The site on this bacterial SEL1-like repeat protein poses a mixed chemical problem: its helices expose greasy methionine, leucine and phenylalanine side chains among charged and polar ones, which are costly to bury without a partner. The binder is a nanobody.

Target sequence: MRTSIVVISCVLLSANAALAQDCKDGLAAYATEDYPKAVTIFQPLAAKGDDCAQYQLGEMYMQGKGVPQDKARALELFKKAAAQGNQKAKLMAGFLERK

Starting nanobody: QVQLVESGGGSVQAGGSLRLSCAASGQINDDHILGWFRQAPGKEREGVAALTADGASTYYADSVKGRFTVSLDNAKNTVYLQMNSLKPEDTALYYCAAVNPLRTSFLDFGNTGYWGQGTQVTVSA

A model of the two together, with the target as the first chain:
């Protein structure tokens, strides 16, 4: 009873797996100092609520890497990530609010 | 220039406690985040605990939350890491760091931050 139906189902399940960039892809670009590429990867992830990307993009705005420095936007991103339980973002939001 | 000297490492059995100290020479100000990092053999360096220079905001890695406490003694210019309920997984070289996040990433501090030579913590089963 094992047939091409079982094989087709496995292939279809594999073919339906979504390929998506994640925060690690942006971090890899950041590690090679390709800041424009890192921003291009982090921005859509942060917009979708990825707390890792919100945190990393916040640091980039805080330091002016790949984007002009913008502490207010950095704080906004850190607060969004902190609201999701990102503890590093909570620390950075606390740091910036005292500035 | 800030120089950092860690101390207080050693060997302890699981369930034990250690207190790490990080004495800073030079001025630590509100432009710094102060923290502890660790690196186990074959692993990447990771942040363990950190605080703002006024002590008002703290960070703990999930793996140490509830067991470790970071604190600052401004009079002694010294950062502490109280480590309780130690586990073999806590075995690592522990580094103290002072980082200005406006100039360098908190997670990528090894490029431009101030940090010491490290103190070894070994936890046996």
């Amino acid at each position: 009873m094992r047939t091409s139906i079982v094989v087709i189902s496995c292939v279809l399940l594999s073919a339906n797996a979504a390929l998506a960039q994640d925060c690690k892809d942006g971090l890899a670009a950041y590690a090679t100092e390709d800041y424009p590429k890192a921003v291009t990867i982090f921005q859509p992830l942060a917009a979708k609520g990825d707390d890792c990307a919100q945190y990393q993009l916040g640091e980039m705005y805080m330091q002016g890497k790949g984007v002009p420095q913008d502490k207010a936007r950095a704080l906004e991103l850190f607060k969004k990530a902190a609201a999701q339980g990102n503890q590093k973002a909570k620390l950075m939001a606390g740091f910036l609010e005292r500035k | 220039q800030v120089q950092l000297v860690e101390s207080g490492g050693g060997s302890v059995q699981a369930g034990g406690s250690l207190r790490l100290s990080c004495a800073a020479s030079g001025q630590i100000n509100d432009d710094h985040i102060l923290g502890w990092f660790r690196q186990a053999p074959g692993k990447e360096r990771e942040g363990v605990a950190a605080l703002t220079a006024d002590g008002a905001s703290t960070y703990y890695a999930d793996s140490v939350k509830g067991r470790f406490t970071v604190s600052l003694d401004n009079a002694k210019n010294t950062v502490y890491l109280q480590m309780n309920s130690l586990k073999p997984e806590d075995t690592a070289l522990y580094y103290c760091a002072a980082v200005n996040p406006l100039r360098t990433s908190f997670l990528d501090f090894g490029n431009t931050g101030y940090w010491g030579q490290g103190t070894q913590v070994t936890v046996s089963a």

Residues are numbered sequentially along each chain, not by an antibody scheme, and every change is to the binder. All structures and effects on binding are computed, with none tested experimentally.

## Round 1

Q: Do P101S, L102D and D108Y, all in CDR3, leave binding intact?

A: No, they are predicted to impair it severely. Originally, P101 and L102 cover target M62 and F95, while D108 grazes target Y30. The variant has no reliable pose, so lost hydrophobic cover is only a plausible cause.

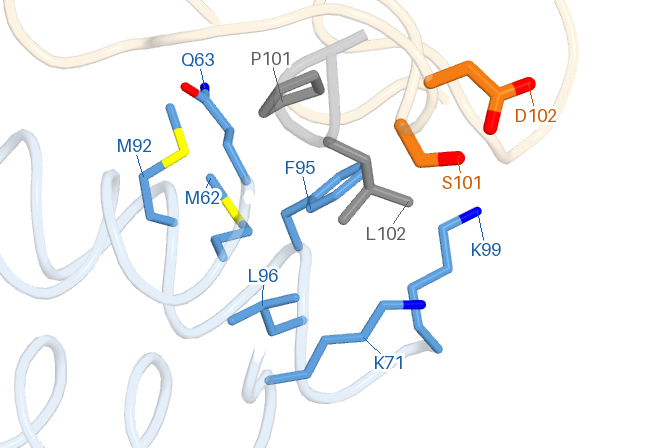
P101S and L102D overlaid on the earlier pose near target M62 and F95, with old side chains gray, new ones orange and target residues blue. Here and below, any dashes link polar atoms that lie close in one sampled model; the text goes by what most predictions agree on, which may be fewer bonds.

## Round 2

Q: Does binding get worse or better with P101N and S105L in CDR3?

A: Worse, the prediction says. N101 loses proline's packing against target M62, M92 and F95, and L105 cannot make serine's hydrogen bond to target E59. The pose shifts, and either change could be responsible.

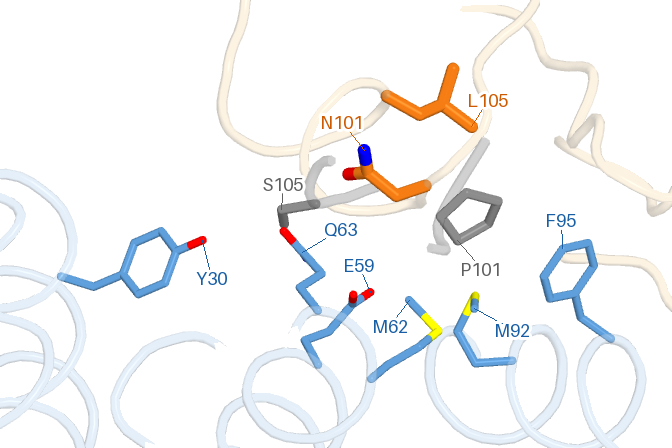
P101N and S105L beside target E59, M62, M92 and F95.

## Round 3

Q: How would I33A in CDR1 and S57T in CDR2 affect engagement with the target?

A: They greatly weaken modelled engagement. I33 rests on target L91, M92 and F95, and S57 hydrogen-bonds to target R98. Alanine may leave a cavity, but no dependable structure emerges to show it.

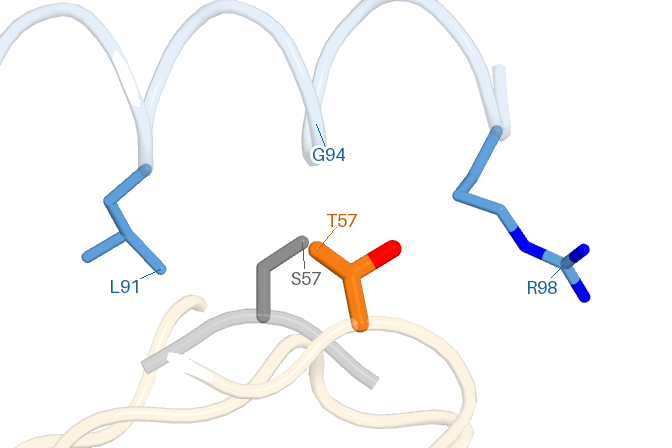
S57T near target L91, G94 and R98.

## Round 4

Q: With T52D in CDR2 and S105D in CDR3, does the nanobody bind more tightly than the running best?

A: No; predicted binding is weaker. D52 trades contact with target F95 for contact with target L91 and a salt bridge to target R98. D105 reaches target Y30 and K65, but puts a negative charge beside target E59, serine's former partner. Repulsion may outweigh the gains.

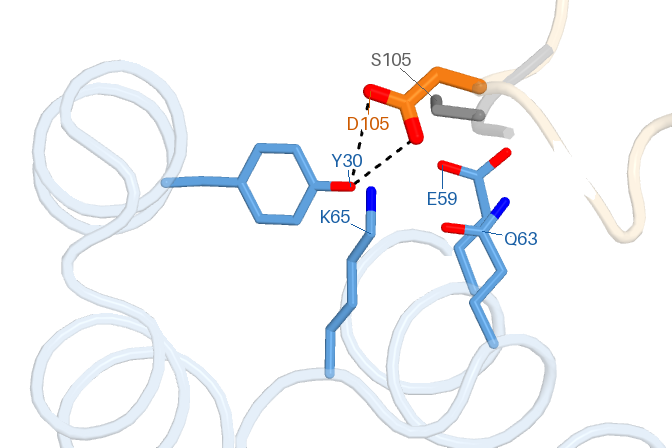
S105D among target Y30, E59 and K65.

## Round 5

Q: Does binding survive P101Y and R103H in CDR3 unharmed?

A: No, it is expected to suffer. Y101 keeps proline's contacts and hydrogen-bonds to target E59, but S105 loses its own bond there and L102 leaves target M62 and K71. The larger ring may displace its neighbours. Position 103 only skims target Q63 either way.

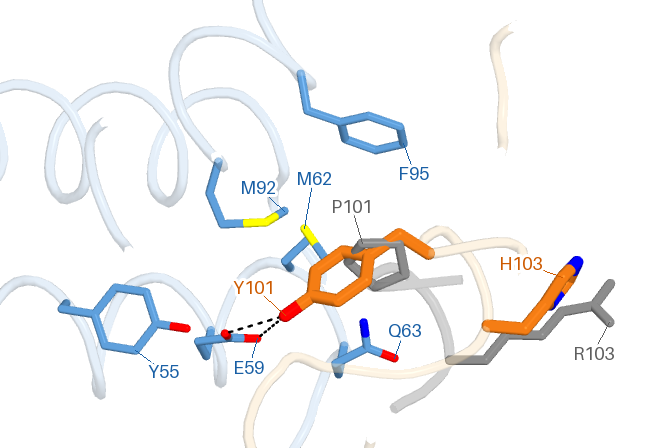
P101Y and R103H near target E59, M62 and Q63.

## Round 6

Q: Is binding better or worse with T52F in CDR2 and L107Y in CDR3?

A: Much worse, by prediction. T52 lies against target F95 and L107 against target K88. One of the rings may not fit, but the variant cannot be placed reliably enough to tell.

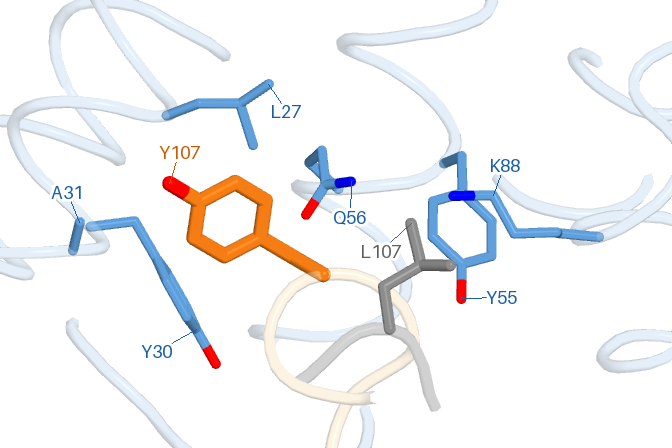
L107Y near target Y55, Q56 and K88.

## Round 7

Q: What do D31V in CDR1 and F106N in CDR3 do to engagement?

A: They sharply weaken computed engagement, leaving no trustworthy pose. The changes remove both the charge that pairs with target K99 and the ring that covers target L91 and M92. Either loss could matter.

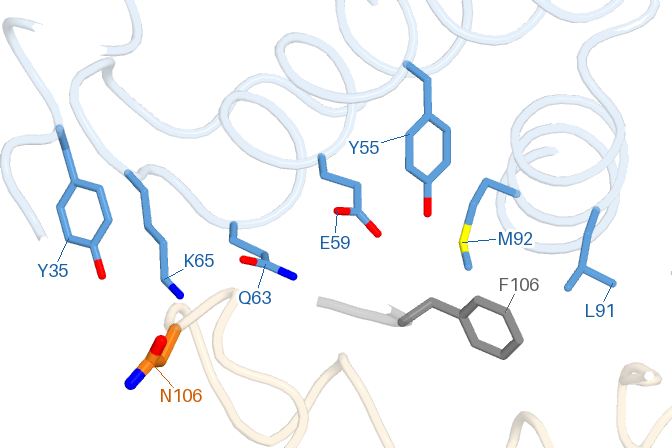
F106N overlaid on the earlier pose near target E59, L91 and M92.

## Round 8

Q: Do T58W in CDR2 and L102D in CDR3 give tighter binding than the running best?

A: No, predicted binding is essentially unchanged. Position 58 hardly reaches target L91 in either form. D102 exchanges packing on target M62, K71 and F95 for a salt bridge to that lysine, perhaps an even trade. The starting design remains the running best.

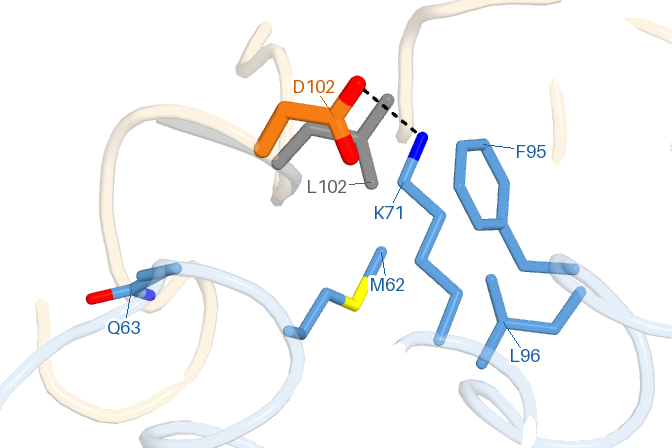
L102D beside target M62, K71 and F95.

## Round 9

Q: Do H32M in CDR1 and L102F in CDR3 leave binding intact?

A: Yes, and they are predicted to improve it. F102 keeps leucine's contacts and extends to target L96, while position 32 still just brushes target F95. Broader hydrophobic cover seems the likely reason, though neither change is tested alone. Both carry forward.

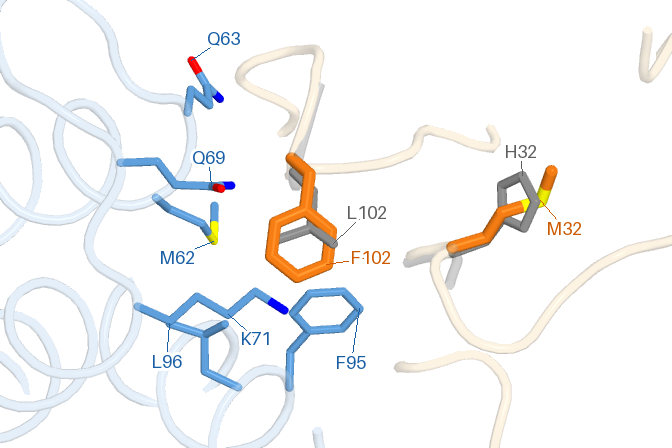
L102F and H32M with target M62, K71, F95 and L96.

## Round 10

Q: Does binding get worse or better with Y59Q in CDR2 and L107Y in CDR3?

A: Better, according to the model, and both changes are kept. Q59 holds target Q87 and L91 but releases target K88. Y107 retains leucine's contact with that lysine and adds target L91, so tyrosine can fit here despite round 6.

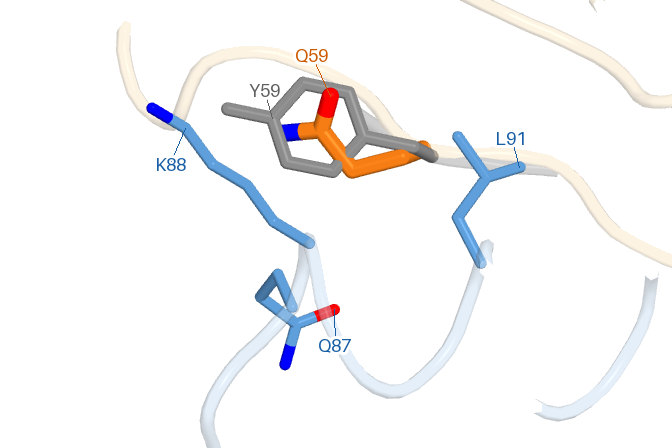
Y59Q beside target Q87, K88 and L91.

## Round 11

Q: How would Q59Y in CDR2 and D108F in CDR3 alter engagement?

A: They greatly weaken predicted engagement. Y59 regains target K88, F108 settles against target Y30, and hydrogen bonds form elsewhere, while Y107 loses target L91. These contacts, mostly gains, do not explain the drop.

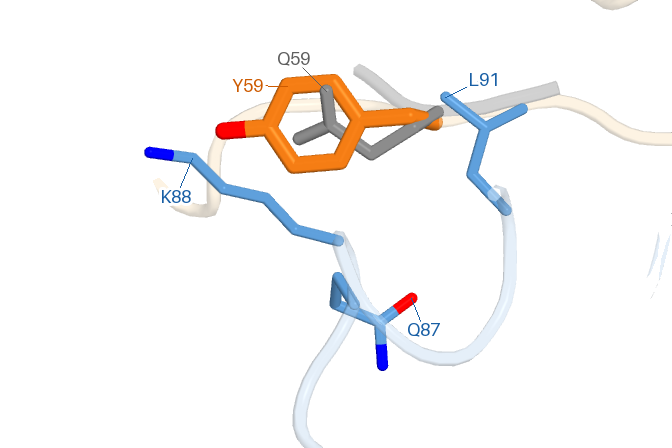
Q59Y with target Q87, K88 and L91.

## Round 12

Q: Does a variant with D31T in CDR1 and R103I in CDR3 bind more tightly than the running best?

A: No; computed binding is far weaker, and the pose is uncertain. R103 only grazes target Q63, whereas D31 forms a salt bridge with target K99. As in round 7, losing that charge may hurt, but a second change clouds the inference.

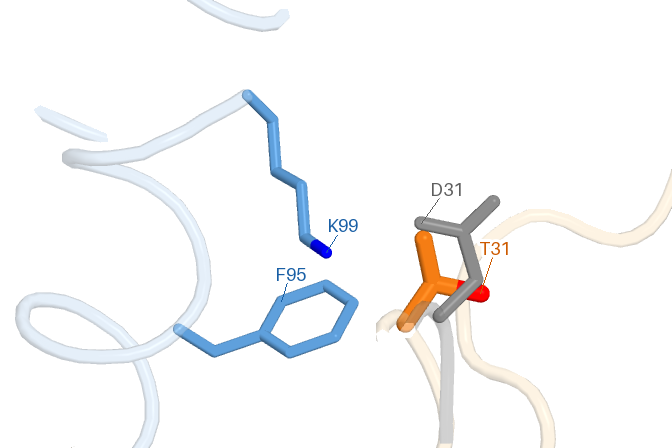
D31T overlaid on the earlier pose near target F95 and K99.

## Round 13

Q: Is binding preserved with F102Y and T104G in CDR3?

A: No, it is predicted to fall steeply. F102 nestles among target M62, K71, F95, L96 and K99, and T104 skims target Q63. A buried hydroxyl or a floppier loop could be costly, though no reliable pose confirms either.

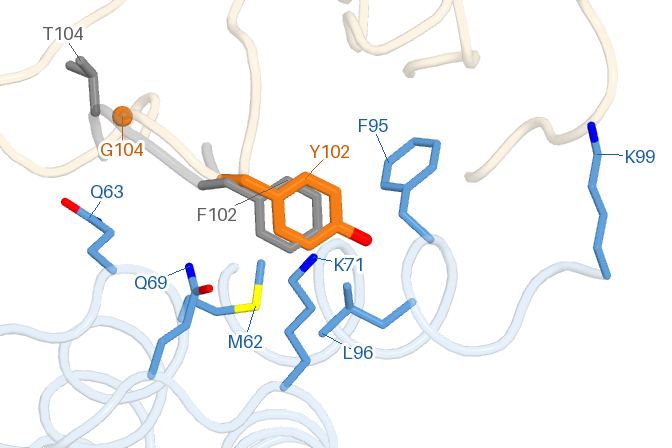
F102Y and T104G near target M62, Q63, F95 and L96.

## Round 14

Q: Is binding worse or better with Q59Y in CDR2 plus Y107F and D108N in CDR3?

A: Better, by prediction, and all three carry forward. Y59 recovers target K88, and F107 adds target Y55 to its contacts with target K88 and L91. Where aspartate only brushes target Y30, N108 packs against it and hydrogen-bonds to target Q56, plausibly because an amide can donate as well as accept. T52 and S57 also gain bonds to target R98. Round 11 shares Q59Y, so the difference between the two variants lies at positions 107 and 108.

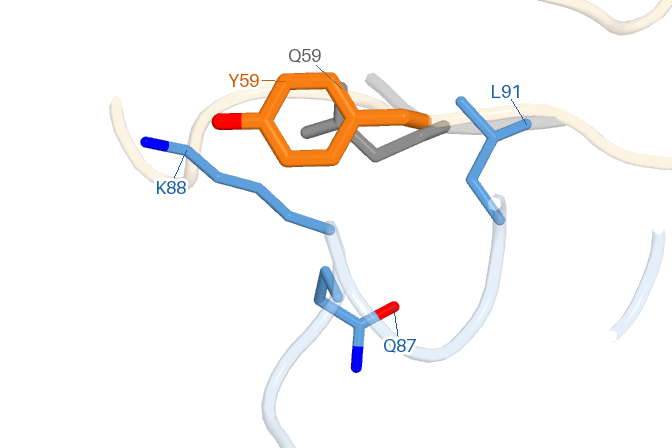
Q59Y alongside target Q87, K88 and L91.

## Round 15

Q: How do A50M in CDR2 and P101D in CDR3 affect engagement?

A: They weaken modelled engagement drastically. M50 closes on target L91, but D101 loses proline's hold on target M62, M92 and F95, and the T52 and S57 bonds to target R98 disappear. A charge probably suits that greasy patch poorly.

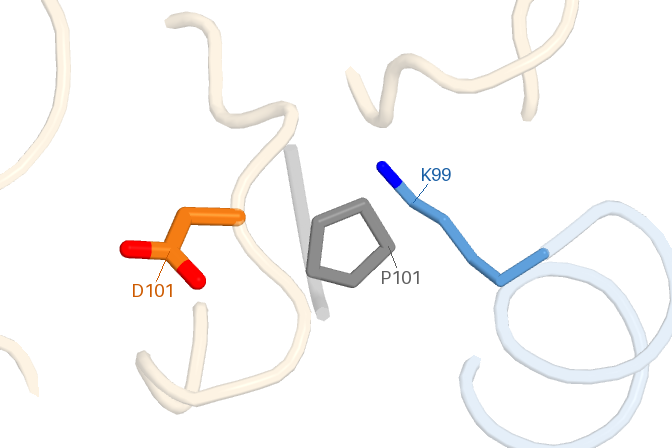
P101D with target K99, the old binder overlaid on the new pose.

## Round 16

Q: Do F107L and N108R in CDR3 tighten binding over the running best?

A: No; binding is expected to be far weaker. L107 keeps target K88 but loses target Y55 and L91. R108 stays against target Y30 without the bond to target Q56. Both losses may contribute.

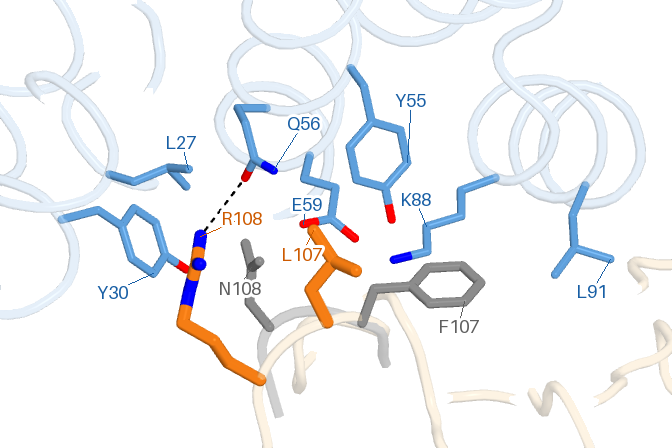
F107L and N108R among target Y30, Y55, Q56, K88 and L91.

## What the target wants

The overall best comes from round 14. It carries H32M, L102F, L107F and D108N and is predicted to bind far better than the start, with a confidently modelled interface.

Final nanobody: QVQLVESGGGSVQAGGSLRLSCAASGQINDDMILGWFRQAPGKEREGVAALTADGASTYYADSVKGRFTVSLDNAKNTVYLQMNSLKPEDTALYYCAAVNPFRTSFFNFGNTGYWGQGTQVTVSA

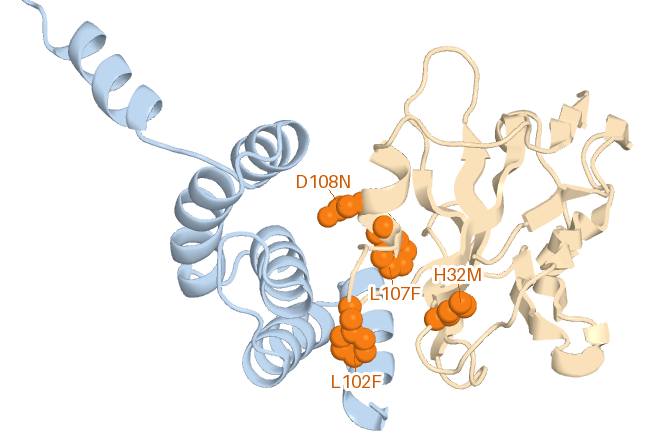
The final complex, target pale blue and binder pale orange, with side chains that differ from the start as orange spheres.

The predictions favor hydrophobic cover over target M62, L91, M92, F95 and L96, supplied by binder I33, P101 and F102. Nearby, they favor an aromatic ring at binder position 107, which shares target K88 and L91 with binder Y59. Around this core they favor compact polar partners: binder T52, D54 and S57 for target R98, binder S105 for target E59, and binder N108 for target Q56.

They disfavor replacing binder P101, shrinking I33 or F107, removing D31's charge or F106's ring, and putting an acid at 105 or a bulky residue at 108. Because changes always come in groups, these preferences remain inferences.